Scientist: What surface of the target does this binder cover?

Colleague: It covers a patch of loops and neighbouring helices on a thioredoxin-like fold domain-containing protein from Paenibacillaceae. Valines and phenylalanines lie beside a glycine-rich loop, with polar and charged residues around them. All structures and outcomes here are computed predictions, and none is an experimental measurement.

Scientist: The target sequence is: MLIEVVSAGPGCSICQKALKLVKQVAVEFPQIEIRELHVVEQFERLQELNIFSAGAILINGKAEFGSLPSLPKLRDRVFELLN

The starting design, a 94-residue minibinder, is: SPMKEMMREMLVPVNRAYRILGRIEDKLDDPGISRGDVDDVRDDLEELEDIFRELDRLLRELVRKFPKQRVIKRYMENLIGEARDKYREYKSQL

A model of the two together, with the target as the first chain:
Amino acid sequence: MLIEVVSAGPGCSICQKALKLVKQVAVEFPQIEIRELHVVEQFERLQELNIFSAGAILINGKAEFGSLPSLPKLRDRVFELLN
Amino acid sequence: SPMKEMMREMLVPVNRAYRILGRIEDKLDDPGISRGDVDDVRDDLEELEDIFRELDRLLRELVRKFPKQRVIKRYMENLIGEARDKYREYKSQL
């Protein structure tokens, strides 16, 4: 399972909150790979996906959360997609 | 690329805007918000207005330097617009 977080870099507080949540869930599921999608370096892909929100979360290439979810909501969605 | 370098420079004020928006959200989500917290939010909204004026200027410069890159203009407008929409939402709650 690949989880990607849209990031404007380390200075982006909402991005760091999203990364923290994803990392917390990944401790429970060792099959999770985490990547950042940088808003400048990967802008072509983000434009194609129509994604403009910093801190957005993609799972297996699909936008699942456009805003910051709670930890239980993220965990439940990950568990649902793995089973 | 010189275009992506300008975009990276624009991320400095973008990231500052997101940090301030997060600070405002934390205060507005607190049911025990004080008068001092409301005054701080108003100051933060004024700083955001300044940041958006700077971003609008930087976006015009980006478009002037790369006028045939219409996709970049639309992308940066949408990225800034996401932050501006949150600013408008929080301003309306006061």

What happens with glutamine in place of Tyr18, in the binder's first helix?

Colleague: The mutant ranks about the same, so the start remains our working design, the best so far and the basis for each comparison. Tyrosine rests against the target's Ala54, whereas glutamine hydrogen-bonds to its Ser13, and binder Leu11 gains contact with target Ala8. These gains may roughly offset the loss of the ring.

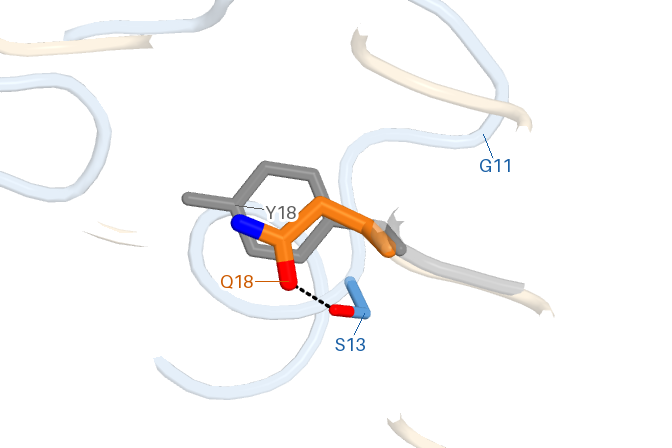
Glutamine (orange) in place of Tyr18 (gray, from the old binder laid onto the new pose), with target Gly11 and Ser13 in blue. In every panel, a dashed line is a polar contact in that particular model; a bond that most other predictions lack is treated as absent in the text.

Scientist: What about isoleucine in place of Asn78, in the third helix?

Colleague: Predicted binding is essentially unchanged, and Asn78 stays. Both side chains lie against the target's Phe52, so making this contact more hydrophobic brings no evident benefit.

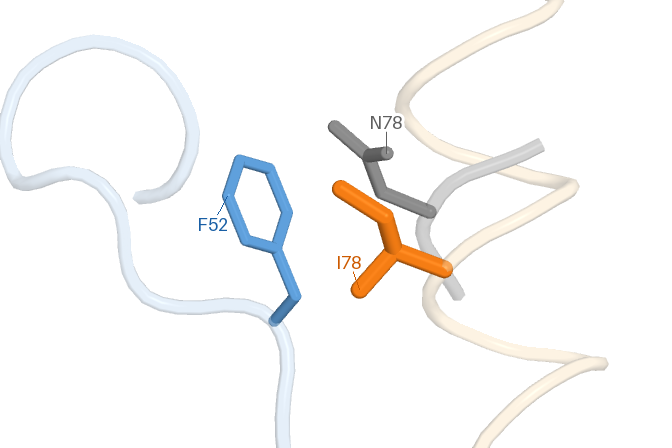
Isoleucine in place of Asn78, beside target Phe52.

Scientist: And leucine in place of Asn15, in the first helix?

Colleague: It ranks about level with the working design and is not kept. Asparagine hydrogen-bonds to the backbone of target Ala8 and touches Ala8 and Gly11. Leucine gives up the bond but spreads across Ala8, Gly9, Gly11 and Cys12, while binder Tyr18 also reaches that cysteine. Broader contact with the loop seems to compensate for the missing bond.

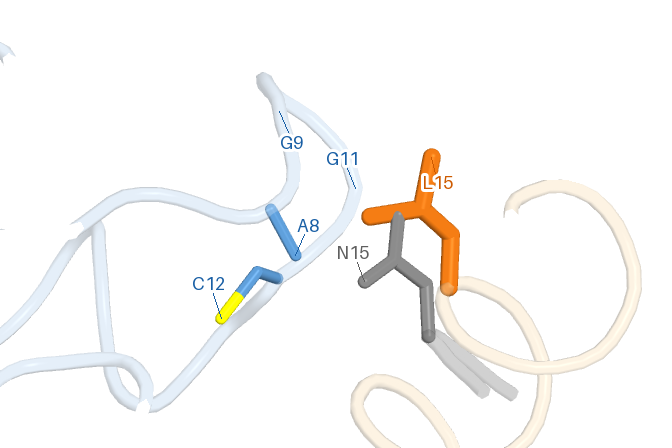
Leucine in place of Asn15, with target Ala8, Gly9, Gly11 and Cys12.

Scientist: How does phenylalanine in place of Leu11 fare?

Colleague: That mutant is a poorer predicted binder. Leucine, on the first helix, sits against the target's Val39 and Val40. The ring may be too bulky there, but the mutant cannot be placed reliably on the target, so its contacts are unknown.

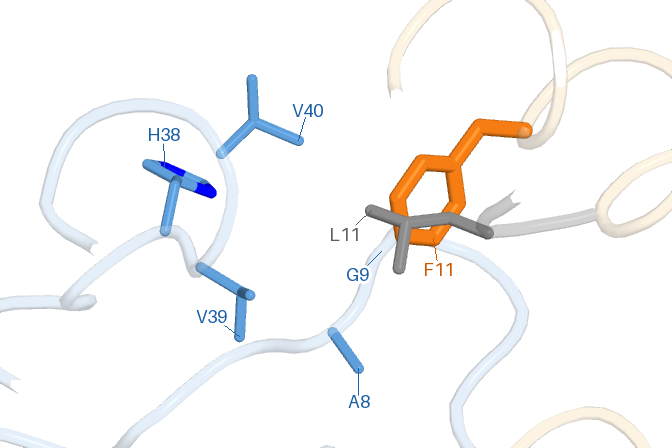
Phenylalanine in place of Leu11, with target residues including His38, Val39 and Val40.

Scientist: What does methionine in place of Asn78 do?

Colleague: It makes no appreciable difference to the ranking, so the working design stands. Methionine meets the target's Phe52, as asparagine and isoleucine do. The position appears to accept polar, branched and flexible side chains about equally.

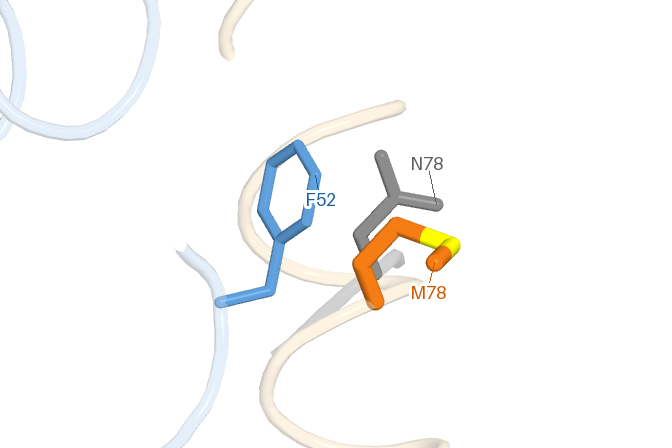
Methionine in place of Asn78, beside target Phe52.

Scientist: And proline in place of Arg8?

Colleague: The mutant ranks far worse. Arginine leans on the target's Val40 and forms a salt bridge with its Glu41. Proline has no charge for that pairing and lacks the backbone hydrogen that helical bonding needs, so it may also distort the first helix. This is inference, since no trustworthy bound arrangement emerges.

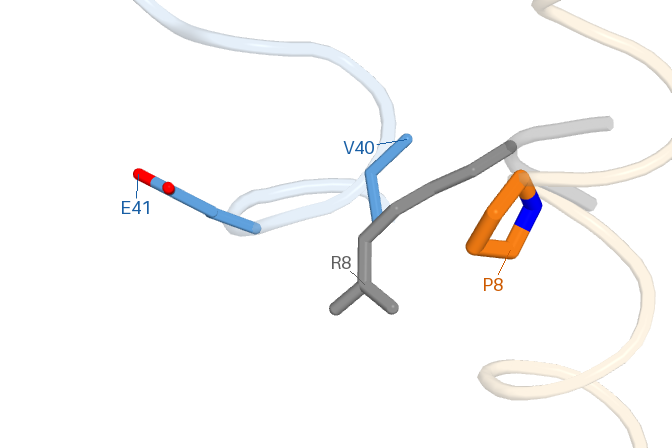
Proline in place of Arg8, with target Val40 and Glu41.

Scientist: What about tryptophan in place of Met7, next door?

Colleague: This swap is predicted to weaken binding. Methionine fits against the target's Val40 and Phe43, where a large, rigid ring system may be hard to accommodate. The mutant's placement is too uncertain to confirm that.

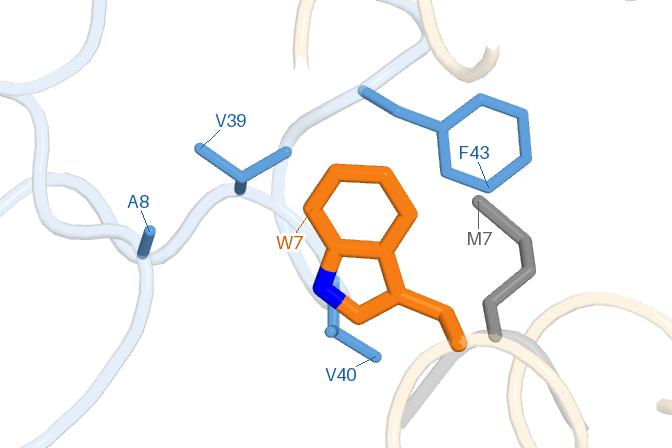
Tryptophan in place of Met7, with target Ala8, Val39, Val40 and Phe43.

Scientist: How about glutamine in place of Glu82, in the third helix?

Colleague: The modelled interface improves, and this mutant becomes the working design. Glutamate touches the target's Phe52 and hydrogen-bonds to its Ser53. Glutamine instead lies against Ser53 and Ala54 and bonds to the Ala54 backbone. Its neutral amide can donate as well as accept hydrogen bonds, which may suit this loop. On the binder's first helix, Tyr18 gains contact with target Cys12 and a backbone hydrogen bond to target Ser13, while Arg19 meets target Gly11.

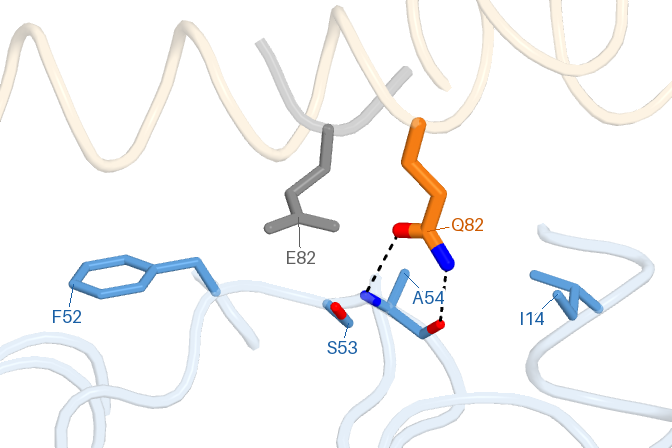
Glutamine in place of Glu82, with target Ile14, Phe52, Ser53 and Ala54.

Scientist: What happens with methionine in place of Tyr75, on the same helix?

Colleague: It ranks better and is carried forward alongside Gln82. Tyrosine contacts the target's Val39, Phe43 and Phe52 and hydrogen-bonds to the Val39 backbone. Methionine loses the bond but keeps those neighbours and adds Leu46, suggesting that a flexible chain fits this hydrophobic cluster more closely. Binder Asn15 also gains contact with target Gly9 and hydrogen bonds to the backbone of Gly11 and Cys12.

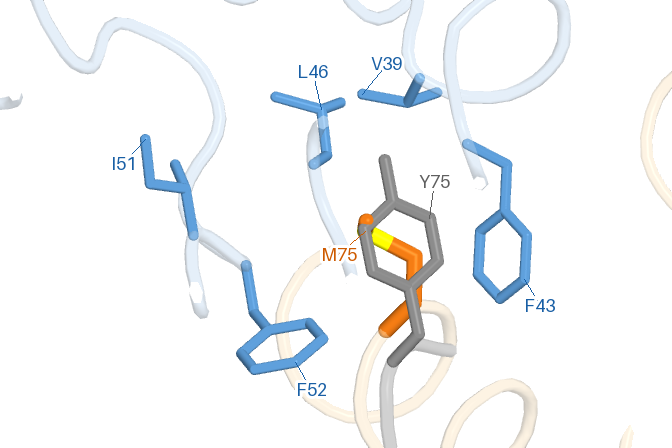
Methionine in place of Tyr75, among target Val39, Phe43, Leu46, Ile51 and Phe52.

Scientist: And lysine in place of Glu25, in the first helix?

Colleague: That is inferior by the score. In the working design, Glu25 forms a salt bridge with the target's Lys17, whereas lysine finds no lasting partner, plausibly because the positive charges repel. Binder Lys86 also ends up near Lys17, and binder Asn15 loses its recently added loop contacts. New contacts from binder Leu79 to target Ala8 and binder Gln82 to target Ile14 do not make up the difference.

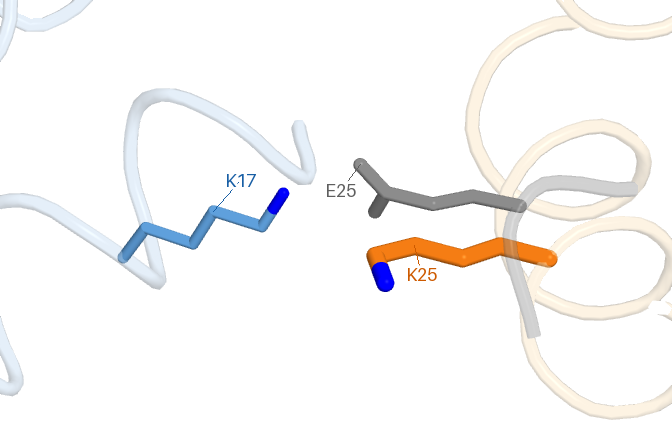
Lysine in place of Glu25, with target Lys17.

Scientist: What does leucine in place of Arg74 do?

Colleague: The modelled interface deteriorates. From the third helix, arginine hydrogen-bonds to the target's Asn50 and lies against its Phe52, while the shorter, nonpolar leucine holds on to neither. Binder Asn15 also loses its contact with target Gly9 and its bond to Gly11, and binder Leu79 parts from target Val39.

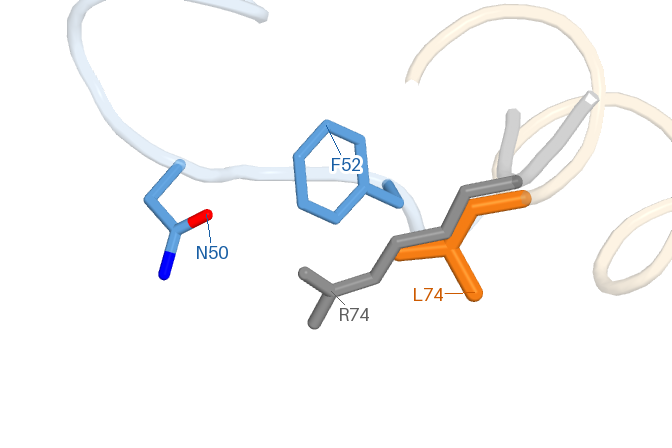
Leucine in place of Arg74, with target Asn50 and Phe52.

Scientist: And phenylalanine in place of Arg74?

Colleague: It ranks worse too. An aromatic ring could in principle pair with the target's Phe52, but this one makes no consistent target contact and cannot replace the bond to Asn50. The binder's Asn15, Leu79 and Gln82 also lose touch with target Gly9, Val39 and Ser53, respectively.

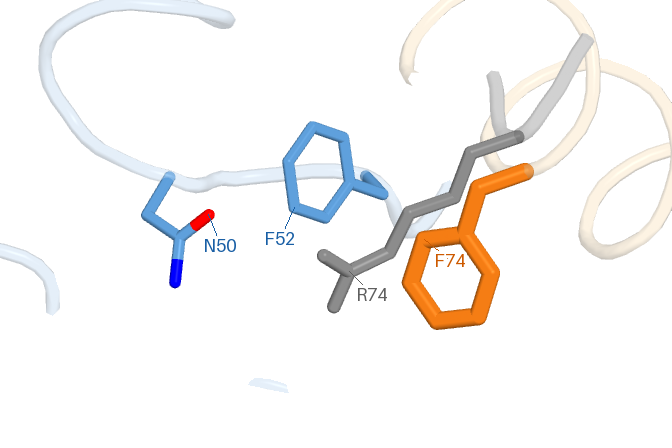
Phenylalanine in place of Arg74, with target Asn50 and Phe52.

Scientist: How does phenylalanine in place of Tyr18 fare?

Colleague: The swap is predicted to strengthen binding and joins the working design. Tyrosine at this stage touches the target's Cys12. Phenylalanine touches both Cys12 and Ile14, and its backbone hydrogen-bonds to Ser13. Removing the hydroxyl may let the ring settle against these nonpolar side chains. The gain comes even though binder Asn78 loses a bond to the backbone of target Phe52, and binder Leu79 leaves target Val39.

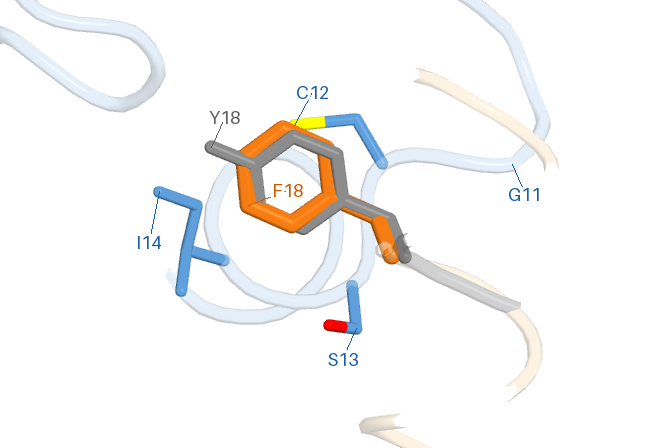
Phenylalanine in place of Tyr18, with target Gly11, Cys12, Ser13 and Ile14.

Scientist: What about alanine in place of Ile72, in the third helix?

Colleague: This mutant is a better predicted binder, so Ala72 is kept. Isoleucine presses against the target's Phe43, which alanine only grazes, so the local contact does not explain the gain. However, binder Met3 now reaches Phe43 and binder Leu79 regains target Val39. A smaller side chain may give its neighbours room to settle.

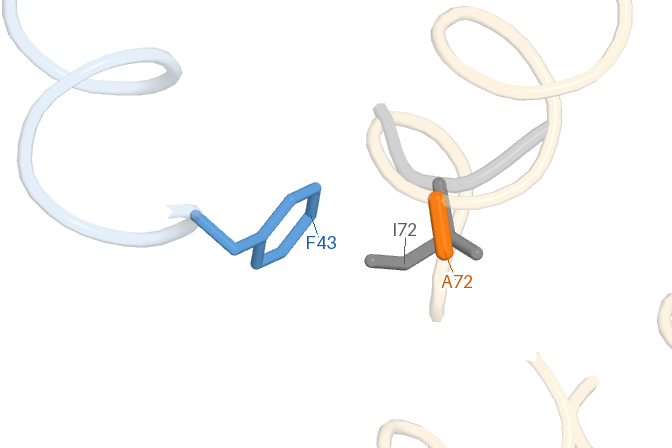
Alanine in place of Ile72, with target Phe43.

Scientist: And glycine in place of Arg74?

Colleague: Predicted binding weakens sharply. With no side chain, glycine gives up both the bond to target Asn50 and the contact with Phe52, and binder Asn15 loses its bond to target Gly11. Leucine and phenylalanine forfeit the same arginine contacts, but glycine may additionally loosen the helix.

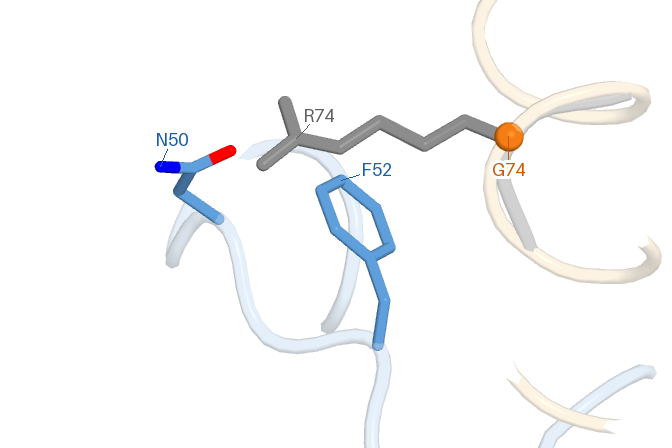
Glycine in place of Arg74, with target Asn50 and Phe52.

Scientist: What happens with alanine in place of Phe18?

Colleague: It is far inferior by the score. Alanine touches only the target's Gly11, losing the contacts with Cys12 and Ile14 and the bond to Ser13. Binder Asn15 also loses its contact with target Gly9 and its bonds to Gly11 and Cys12, so the ring may help seat the helix along this loop. The binder's Lys4, Ala72 and Leu79 gain contact with target Glu44, Phe43 and Ala8, respectively, without rescuing the mutant.

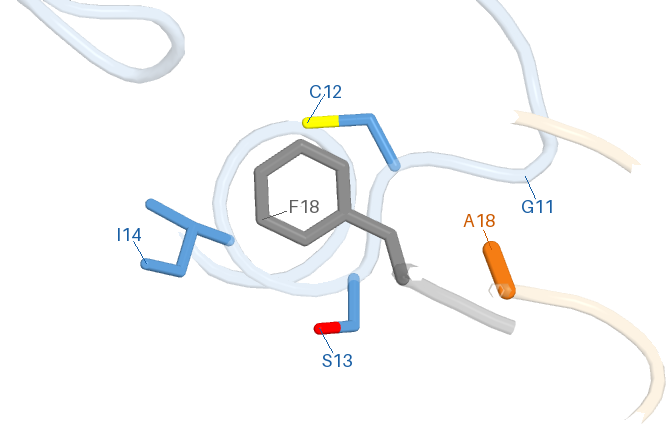
Alanine in place of Phe18, with target Gly11, Cys12, Ser13 and Ile14.

Scientist: How about phenylalanine in place of Met75?

Colleague: The modelled interface deteriorates greatly. The ring retains the target's Phe43, Leu46 and Phe52 but misses Val39, which binder Leu79 also loses. The hydrogen bonds from binder Asn15 to target Gly11 and binder Arg74 to target Asn50 disappear. Since tyrosine also ranks below methionine, shape and flexibility seem to matter here beyond hydrophobicity alone.

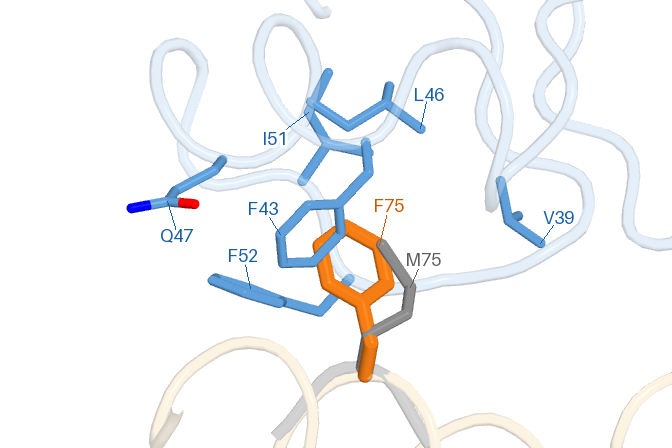
Phenylalanine in place of Met75, with target residues including Val39, Phe43, Leu46 and Phe52.

Scientist: And histidine in place of Phe18?

Colleague: That makes a much poorer predicted binder. Histidine keeps the target's Cys12 but loses Ile14 and the bond to Ser13, and binder Asn15 sheds the same loop contacts as in the alanine mutant. Of the side chains tried here, only phenylalanine reaches Ile14, which may explain both its advantage and why tyrosine and glutamine rank alike in the starting design.

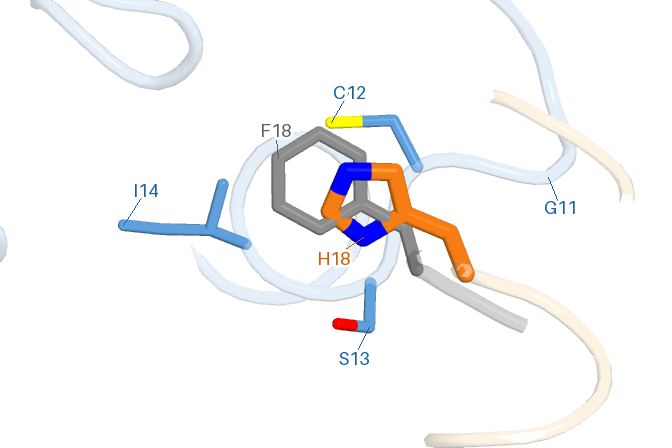
Histidine in place of Phe18, with target Gly11, Cys12, Ser13 and Ile14.

Scientist: Which design ranks best overall?

Colleague: The one combining Phe18, Ala72, Met75 and Gln82. It ranks far better than the start, and its interface is predicted with confidence. Its sequence is: SPMKEMMREMLVPVNRAFRILGRIEDKLDDPGISRGDVDDVRDDLEELEDIFRELDRLLRELVRKFPKQRVAKRMMENLIGQARDKYREYKSQL

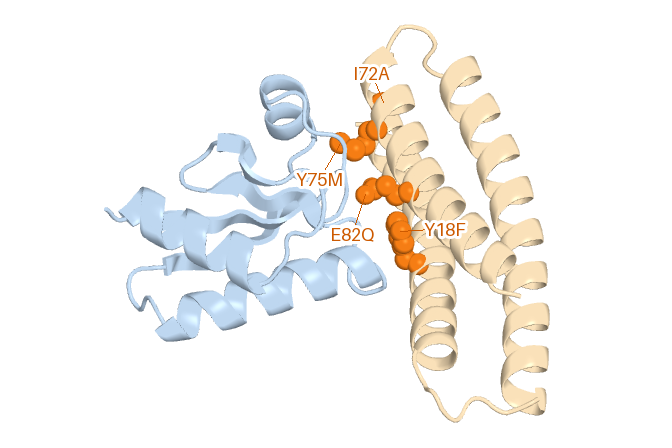
The whole final complex, with the target in pale blue, the binder in pale orange and the side chains that differ from the start as orange spheres.

Scientist: So what does this target want from a binder?

Colleague: The predictions favor a closely fitted hydrophobic centre. The binder's Met3, Met7, Leu11, Val71, Met75 and Leu79 together cover the target's Val39, Val40, Phe43, Leu46 and Phe52. Flexible methionine is preferred at binder position 75 and small alanine at 72. Along the target's glycine-rich loop, they favor binder Phe18 against target Cys12 and Ile14, with binder Asn15 bonding to the loop backbone, although leucine does as well there in the starting design.

Around that centre, they favor matched polar partners: binder Gln82 with the backbone of target Ala54, binder Arg74 with target Asn50, and salt bridges from the binder's Lys4, Arg8 and Glu25 to the target's Glu44, Glu41 and Lys17. Binder position 78 appears tolerant. The swaps to avoid, by these predictions, are bulky rings at binder positions 7, 11 and 75, proline at 8, alanine or histidine at 18, a positive charge at 25, and nonpolar residues or glycine at 74.